# Shaping a minibinder for a PAS domain protein

The target was a PAS domain S-box-containing protein from Rhodovibrionaceae.

Target sequence: MLLDEAYARITDAERERSFVMSDPARPDNPIVFANDAFLRLTGYARDEVMGHNCRFLQTPETDGASAAALREAMTQPTAITVDILNRAKDGTPFWNRLRIRPIFGDDGSLENFVGVQNPINADDVRASPLWGIASMAM

Starting binder sequence: SKSFLRRLLQDLADKYPENKDKYLKKKKEVIEILESGDDPEEAADKIYKIFLKLYEEDEDFRKFIEDLF

A model of the two together, with the target as the first chain:
Amino acid sequence: MLLDEAYARITDAERERSFVMSDPARPDNPIVFANDAFLRLTGYARDEVMGHNCRFLQTPETDGASAAALREAMTQPTAITVDILNRAKDGTPFWNRLRIRPIFGDDGSLENFVGVQNPINADDVRASPLWGIASMAM
Amino acid sequence: SKSFLRRLLQDLADKYPENKDKYLKKKKEVIEILESGDDPEEAADKIYKIFLKLYEEDEDFRKFIEDLF
Repeated sequence: MLLDEAYARITDAERERSFVMSDPARPDNPIVFANDAFLRLTGYARDEVMGHNCRFLQTPETDGASAAALREAMTQPTAITVDILNRAKDGTPFWNRLRIRPIFGDDGSLENFVGVQNPINADDVRASPLWGIASMAM
Repeated sequence: SKSFLRRLLQDLADKYPENKDKYLKKKKEVIEILESGDDPEEAADKIYKIFLKLYEEDEDFRKFIEDLF
């Protein structure tokens, strides 16, 4: 996916953040685009993230309730926000306020998900299943 | 989505009939927030605060949320 194609599918606010685009029509919903802000945030090279599901940022300590809420939202599909523990390439953990939303084509088909990453302080972490459920209002 | 939240709160009310009036009142509060025309992020924040307070105060609600995932 080219930069102009990715940008055409998302909002101005999302374009200014760390983001990835995935293709749910491909096996395991792989990343098909990652912007430079994502690569700087995570420390991965573009070729290390392309073609992978973004769960590679998760750790063994990432809680199952957050992962289950993400799976439910992506199955509906619907947008969700979760506070999820991720790890950069150098092993540094960070709390990510992750927003995922579906992108539909003109025919109503599910074409992509966009995932926007927002690092947050641990003190701002919300109770994951409650926040994920409430964020489905968005 | 709105329909998911409505279904969730109805399921909660149906599972715990001793608290049904309380949970249907909470469902009404959540629906009013969803229909208010507020910015979606502000609506989600208000709903989160309702759920957080209920989670802290209500053992049946805690169990319902913990069993959900």

Every structure and every effect on binding here is a prediction model's presumably reasonable guess, and none was measured.

## The binder's third helix and its N-terminus

The first round changed the binder's Glu41 to Leu and Tyr48 to Ile, both in its third helix. Glu41 had rested on target Met138, while Tyr48 lay against target Arg126, Leu130 and Trp131 and hydrogen-bonded to the backbone of Ala127.

By the model, the variant was far less likely to bind than its parent, the starting design. No reliable complex emerged. Losing the broad aromatic ring is a plausible cause, although Leu41 may have contributed.

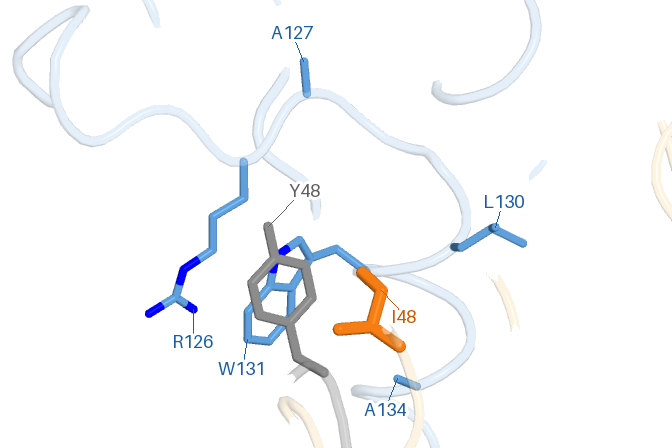
Tyr48 to Ile, with the old side chain in gray, the new one in orange, and target Arg126, Ala127, Leu130, Trp131 and Ala134 in blue. These views use one predicted model apiece and draw its polar contacts as dashes; only those that persist from model to model count as bonds in the text.

Next came Ser1 to Arg, Arg7 to His and Glu41 to Asp. Ser1 had shared a backbone hydrogen bond with target Met136, Arg7 had no lasting partner, and Glu41 touched target Met138.

Predicted binding weakened. None of the new residues held on to the target, and Met138 shifted from binder Ala44 toward Leu34 and Ala43. Binder Phe61 also left target Leu130, so the cost may lie in this wider rearrangement.

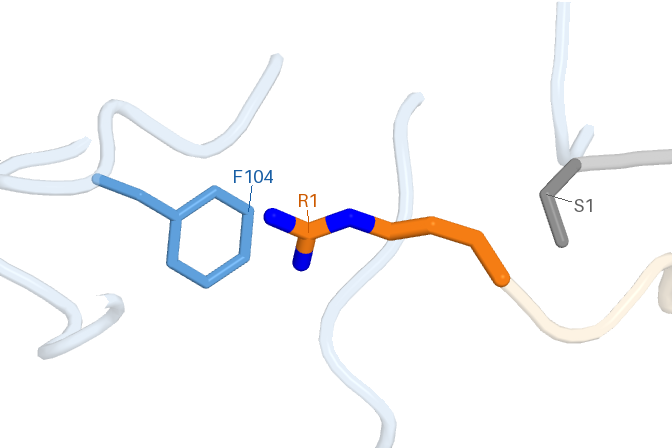
Ser1 to Arg near target Phe104, with the old binder laid onto the new pose.

## Around target Ile133 and Met138

The third round took Leu5 to Pro in the first helix and Ile65 to Leu in the fourth. Leu5 had touched target Ile133 and Ala137, and Ile65 had met target Pro129 and Leu130.

The model judged this pair less likely to bind. Pro5 sat against target Ala134, Leu65 only grazed target Leu130 and Ile133, and the Ser1 hydrogen bond disappeared. Looser packing may explain the result, but neither replacement can be singled out.

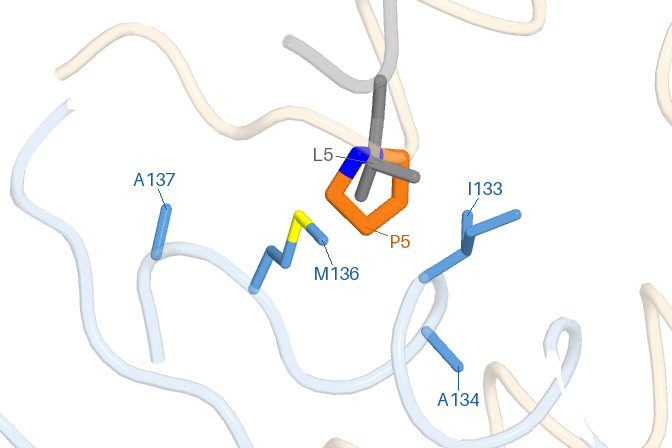
Leu5 to Pro beside target Ile133, Ala134, Met136 and Ala137.

Pro40 to Phe was then combined with Tyr48 to Leu. The proline had leaned on target Met138, and the tyrosine on target Arg126, Leu130 and Trp131.

Binding became far less likely, according to the model, which could not place the binder with confidence. A second branched side chain at position 48 had fared like the first, suggesting that the ring mattered, though Phe40 also added bulk.

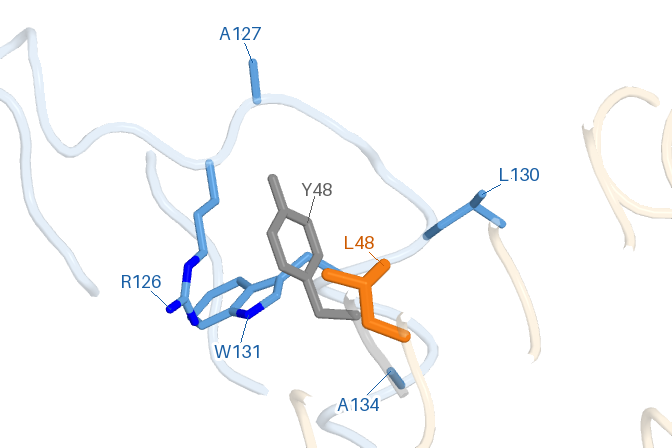
Tyr48 to Leu among target Arg126, Ala127, Leu130, Trp131 and Ala134.

Round five changed Pro40 to Gly and Asp67 to Lys. Pro40 bordered target Met138, whereas Asp67, in the fourth helix, had no regular contact with the target.

This design was predicted to bind more tightly and became the parent. Gly40 only brushed target Ala137 and Met138, and Lys67 found no partner. The Ser1 bond to target Met136 was lost and Glu41 loosened from Met138, so the contacts do not explain the gain.

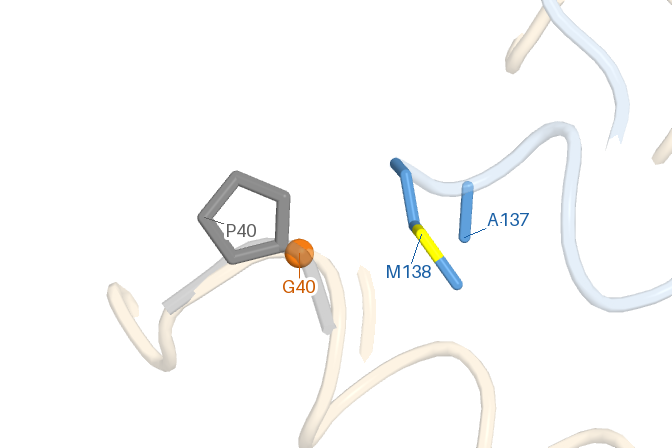
Pro40 to Gly next to target Ala137 and Met138.

## The hydrophobic stripe from target Leu130 to Ala137

With Gly40 and Lys67 in place, the next replacements were Leu34 to Phe and Leu52 to Asn. Leu34, in the second helix, had covered target Ala137, and Leu52 had skimmed target Ala127 and Leu130.

The computed chance of binding fell sharply. With no dependable structure to inspect, the cause is uncertain: the larger ring may have fitted poorly, or polar asparagine may have disturbed the binder's own packing.

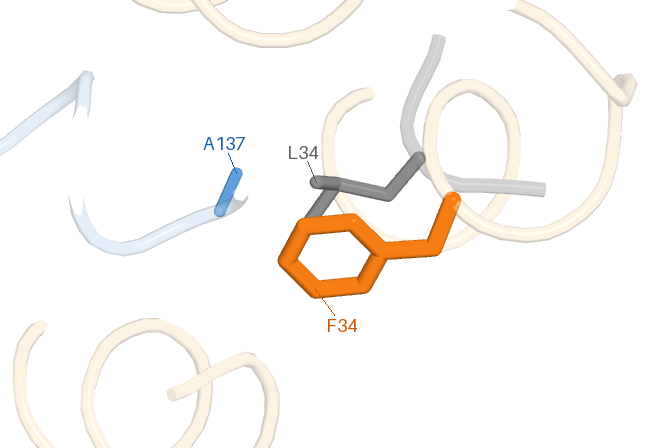
Leu34 to Phe beside target Ala137.

Phe51 to Met and Ile65 to Leu followed. Phe51 had spanned target Leu130, Ile133 and Ala134, and Ile65 had touched target Pro129 and Leu130.

The model rated the variant far less likely to bind and found no convincing arrangement for it. Both replacements kept a hydrophobic side chain, which suggests that shape matters here too. Flexible methionine may be a poor substitute for a flat ring.

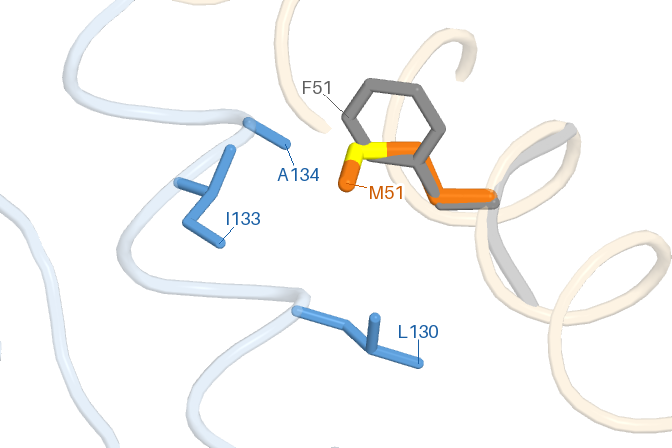
Phe51 to Met facing target Leu130, Ile133 and Ala134.

Round eight paired Leu5 to Ala with Ala43 to Pro. Leu5 had reached target Ile133 and Ala137, while Ala43 made only glancing contact with Ala137.

Weaker binding was predicted. Neither new residue kept a contact, Leu34 came off target Ala137, and Ser1 lost a hydrogen bond it made to target Thr78 in the parent. Proline lacks a backbone amide hydrogen and may have unsettled the third helix, though the shorter Ala5 could share the blame.

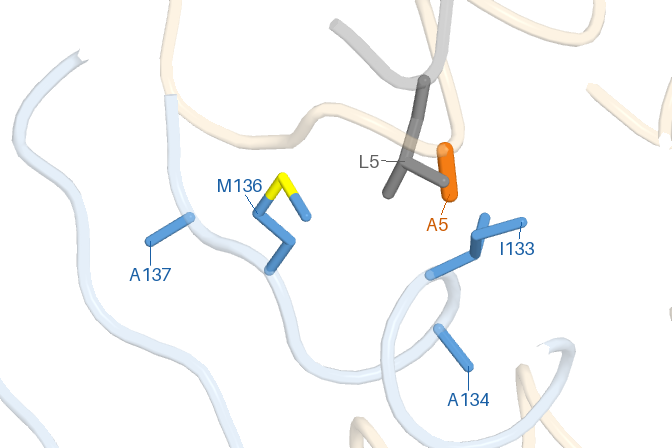
Leu5 to Ala near target Ile133, Ala134, Met136 and Ala137.

## Along target Arg126, Trp131 and Met138

The ninth round changed Asp45 to Trp and Leu68 to Met. Asp45 had formed a salt bridge with target Arg126, and in the parent Leu68 rested on target Ile133.

The result was less likely to bind, by the model. Trp45 still lay against Arg126 but could not balance its charge, and Met68 had no consistent contact. Either loss could account for the decline.

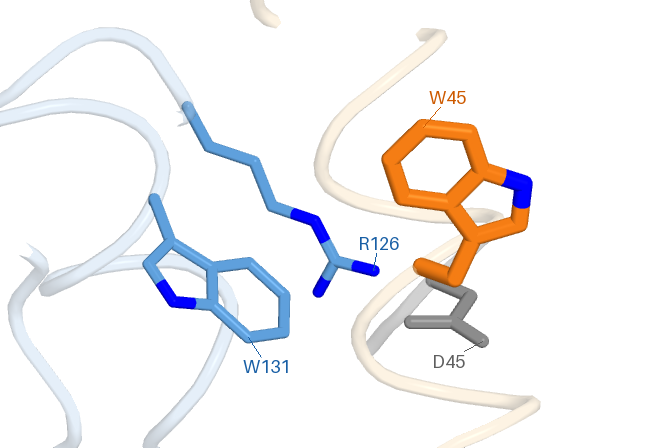
Asp45 to Trp with target Arg126 and Trp131.

Then came Phe4 to Tyr and Ala44 to Glu. Phe4 had touched target Met136, and little Ala44 was tucked against target Trp131 and Met138.

Modelled binding was far less likely, and no trustworthy complex formed. A long, charged glutamate probably suits that snug, nonpolar spot badly, although the tyrosine's added hydroxyl was not tested separately.

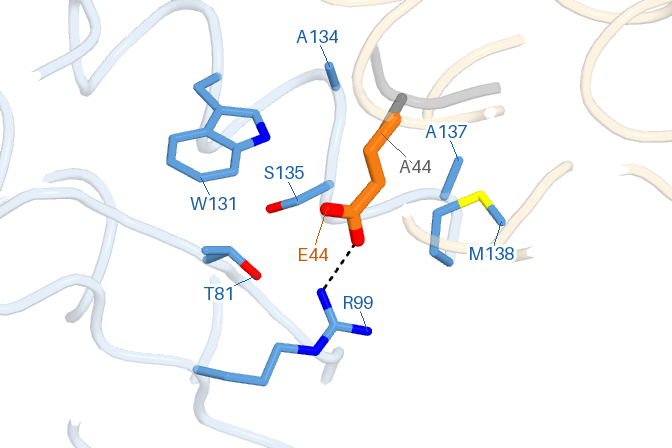
Ala44 to Glu amid target residues including Trp131, Ala134, Ser135 and Met138.

In round eleven, the replacements were Leu34 to Tyr and Gly40 to Asp. Leu34 had sat on target Ala137, with Gly40 just reaching Ala137 and Met138.

This variant was predicted to bind much more weakly. Both new side chains met target Met138, but position 34 gave up Ala137 and Ser1 lost its bond to target Thr78. More bulk around Met138 apparently could not replace the earlier fit.

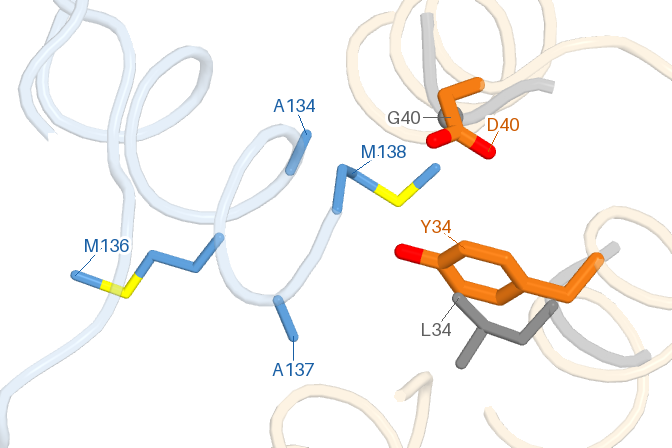
Leu34 to Tyr and Gly40 to Asp near target Ala134, Met136, Ala137 and Met138.

Glu41 to Leu returned, this time with Leu68 to Phe. In the parent, Glu41 grazed target Met138 and Leu68 touched target Ile133.

Expected affinity dropped steeply. Leu41 reached target Thr81 and Trp131, while Phe68 hardly met Ile133. Binder Tyr48 lost its hydrogen bond and Phe51 left target Leu130, so the new contacts at the edge may have come at the expense of central ones.

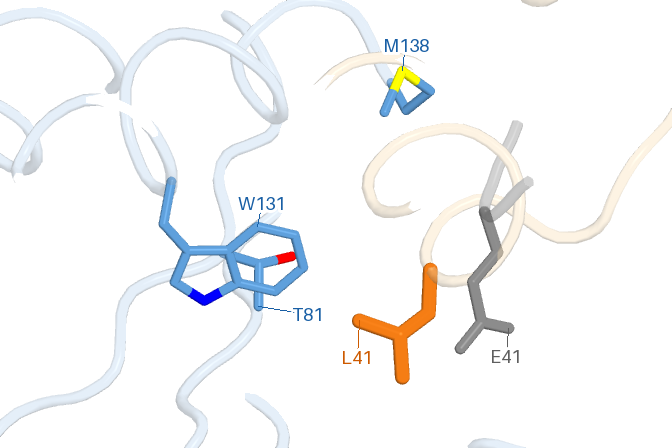
Glu41 to Leu with target Thr81, Trp131 and Met138.

Round thirteen tried Gly40 to Glu and Ala44 to Ser. Gly40 had lain at the fringe of target Ala137 and Met138, and Ala44 against target Trp131 and Met138.

The model made binding far less likely. Glu40 gained a salt bridge with target Arg99 and touched Met138, but Ser44 kept only Trp131, and Phe61 left target Leu130. A polar group at 44 or a larger residue at 40 may have cost more than the salt bridge returned.

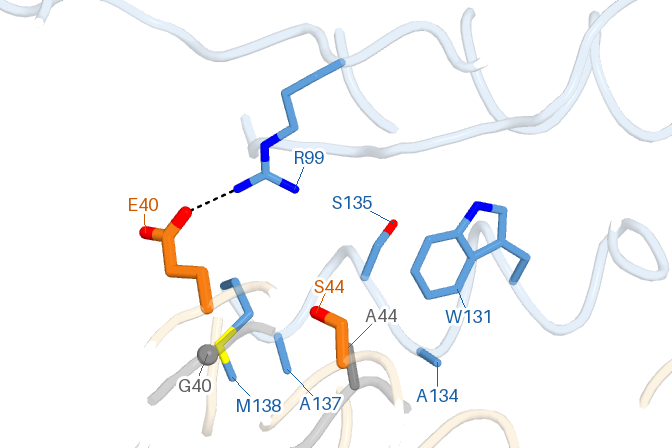
Ala44 to Ser and Gly40 to Glu near target residues including Arg99, Trp131 and Met138.

## Beside target Ala127 and Leu130

Leu52 to Asn was next paired with Lys63 to Glu. Leu52 had lightly touched target Ala127 and Leu130, and Lys63 had no stable partner on the target.

Predicted binding was weaker. Asn52 still brushed Leu130, Glu63 stayed free, and Tyr48 lost its hydrogen bond to Ala127. Leucine at 52 may support neighboring interface residues, though the charge reversal at 63 could also matter.

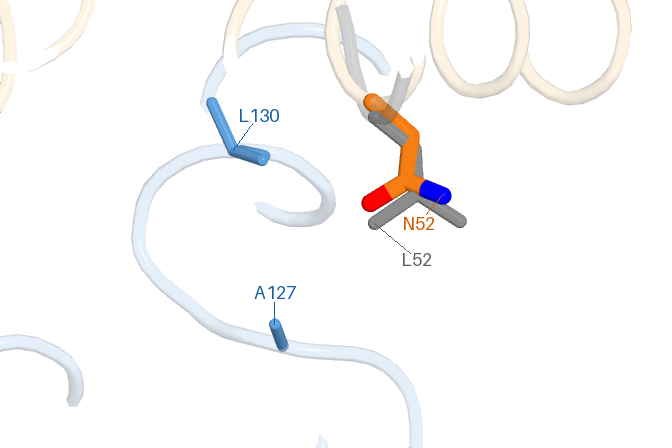
Leu52 to Asn beside target Ala127 and Leu130.

Round fifteen changed Ala43 to Lys and Tyr48 to Trp. Ala43 had skimmed target Ala137, and Tyr48 had covered target Arg126, Leu130 and Trp131 while bonding to the Ala127 backbone.

By the model, this design was more likely to bind, and it became the parent. Lys43 remained marginal, and Trp48 kept the tyrosine's packing partners without the hydrogen bond. Elsewhere, Leu5 gained target Met136 and Ile65 gained target Ile133. Aromatic surface at 48 therefore seems more important than the hydroxyl, although Lys43 may share the credit.

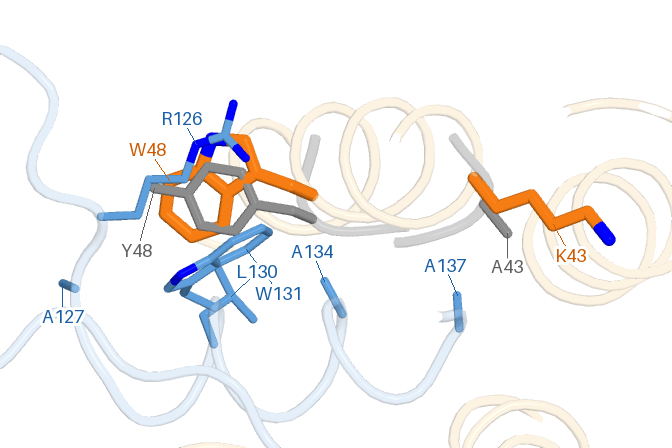
Tyr48 to Trp and Ala43 to Lys with target residues including Arg126, Leu130, Trp131 and Ala137.

## The binder's flanking helices

The first helix then received Leu5 to Pro, Arg6 to Val and Leu12 to Ala. Leu5 had touched target Ile133, Met136 and Ala137, while the other two had no persistent target contact.

Tighter binding was predicted, and all three were carried forward. Pro5 rested on Ile133 alone, and Val6 and Ala12 stayed off the target. Trp48 picked up target Ser128, but Ile65 and Phe69 lost contacts, leaving no clear explanation. Pro5 had also appeared in a design predicted to bind more weakly, so its companions or its parent presumably made the difference.

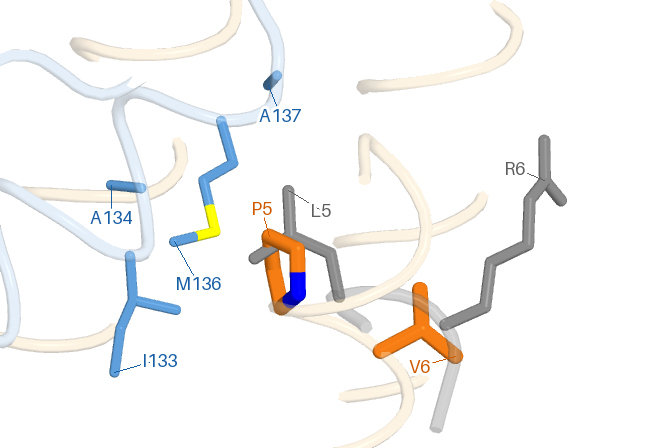
Leu5 to Pro and Arg6 to Val near target Ile133, Ala134, Met136 and Ala137.

Round seventeen combined Leu34 to Arg, Glu41 to Ile and Phe61 to Arg. The old residues had touched target Ala137, Met138 and Leu130, respectively.

The variant was far less likely to bind in the model, which settled on no credible complex. Putting charged arginines at two hydrophobic contacts is a likely reason, with the part played by Ile41 unknown.

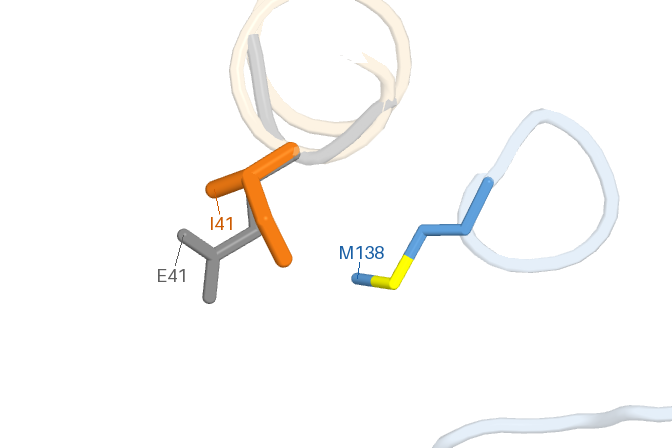
Glu41 to Ile beside target Met138, with the variant laid onto the parent's pose.

## What this target wants from a binder

The best design came from round sixteen and was predicted to bind far more tightly than the start. It carried Leu5 to Pro, Arg6 to Val, Leu12 to Ala, Pro40 to Gly, Ala43 to Lys, Tyr48 to Trp and Asp67 to Lys.

Final binder sequence: SKSFPVRLLQDAADKYPENKDKYLKKKKEVIEILESGDDGEEKADKIWKIFLKLYEEDEDFRKFIEKLF

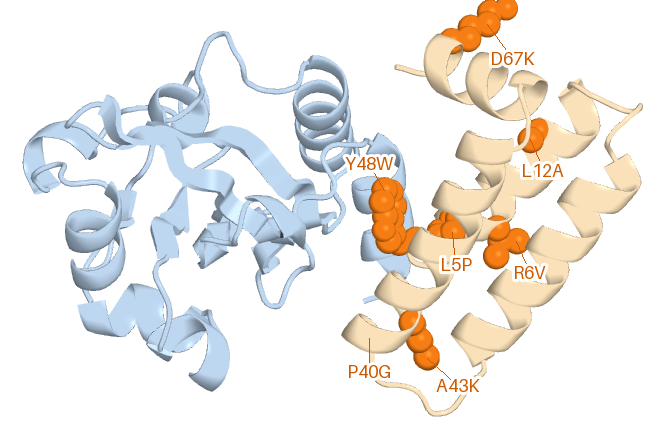
The final complex, with the target in pale blue, the binder in pale orange and the side chains that differ from the start as orange spheres.

The predictions favor a hydrophobic cradle for the target helix running from Pro129 to Ala137. At its center are two binder aromatics: Trp48 against target Arg126, Leu130 and Trp131, and Phe51 across target Leu130, Ile133 and Ala134. Binder Tyr55, Phe61 and Ile65 surround Leu130, while Pro5, Leu8 and Phe69 cover Ile133. Binder Phe4, Leu34 and Ile47 meet target Met136, Ala137 and Ala134, respectively.

Around that core, the model prefers a small, nonpolar Ala44, a minimal Gly40, glutamate at 41, leucine at 52 and an acidic residue at 45 to pair with target Arg126. It disfavored designs with aliphatic residues at 48 or 51, polar ones at 44 or 52, larger ones at 34 or 40, or proline at 43. Because replacements always came in groups, each preference is an inference. Together they suggest preserving the central fit before reaching for extra contacts at the rim.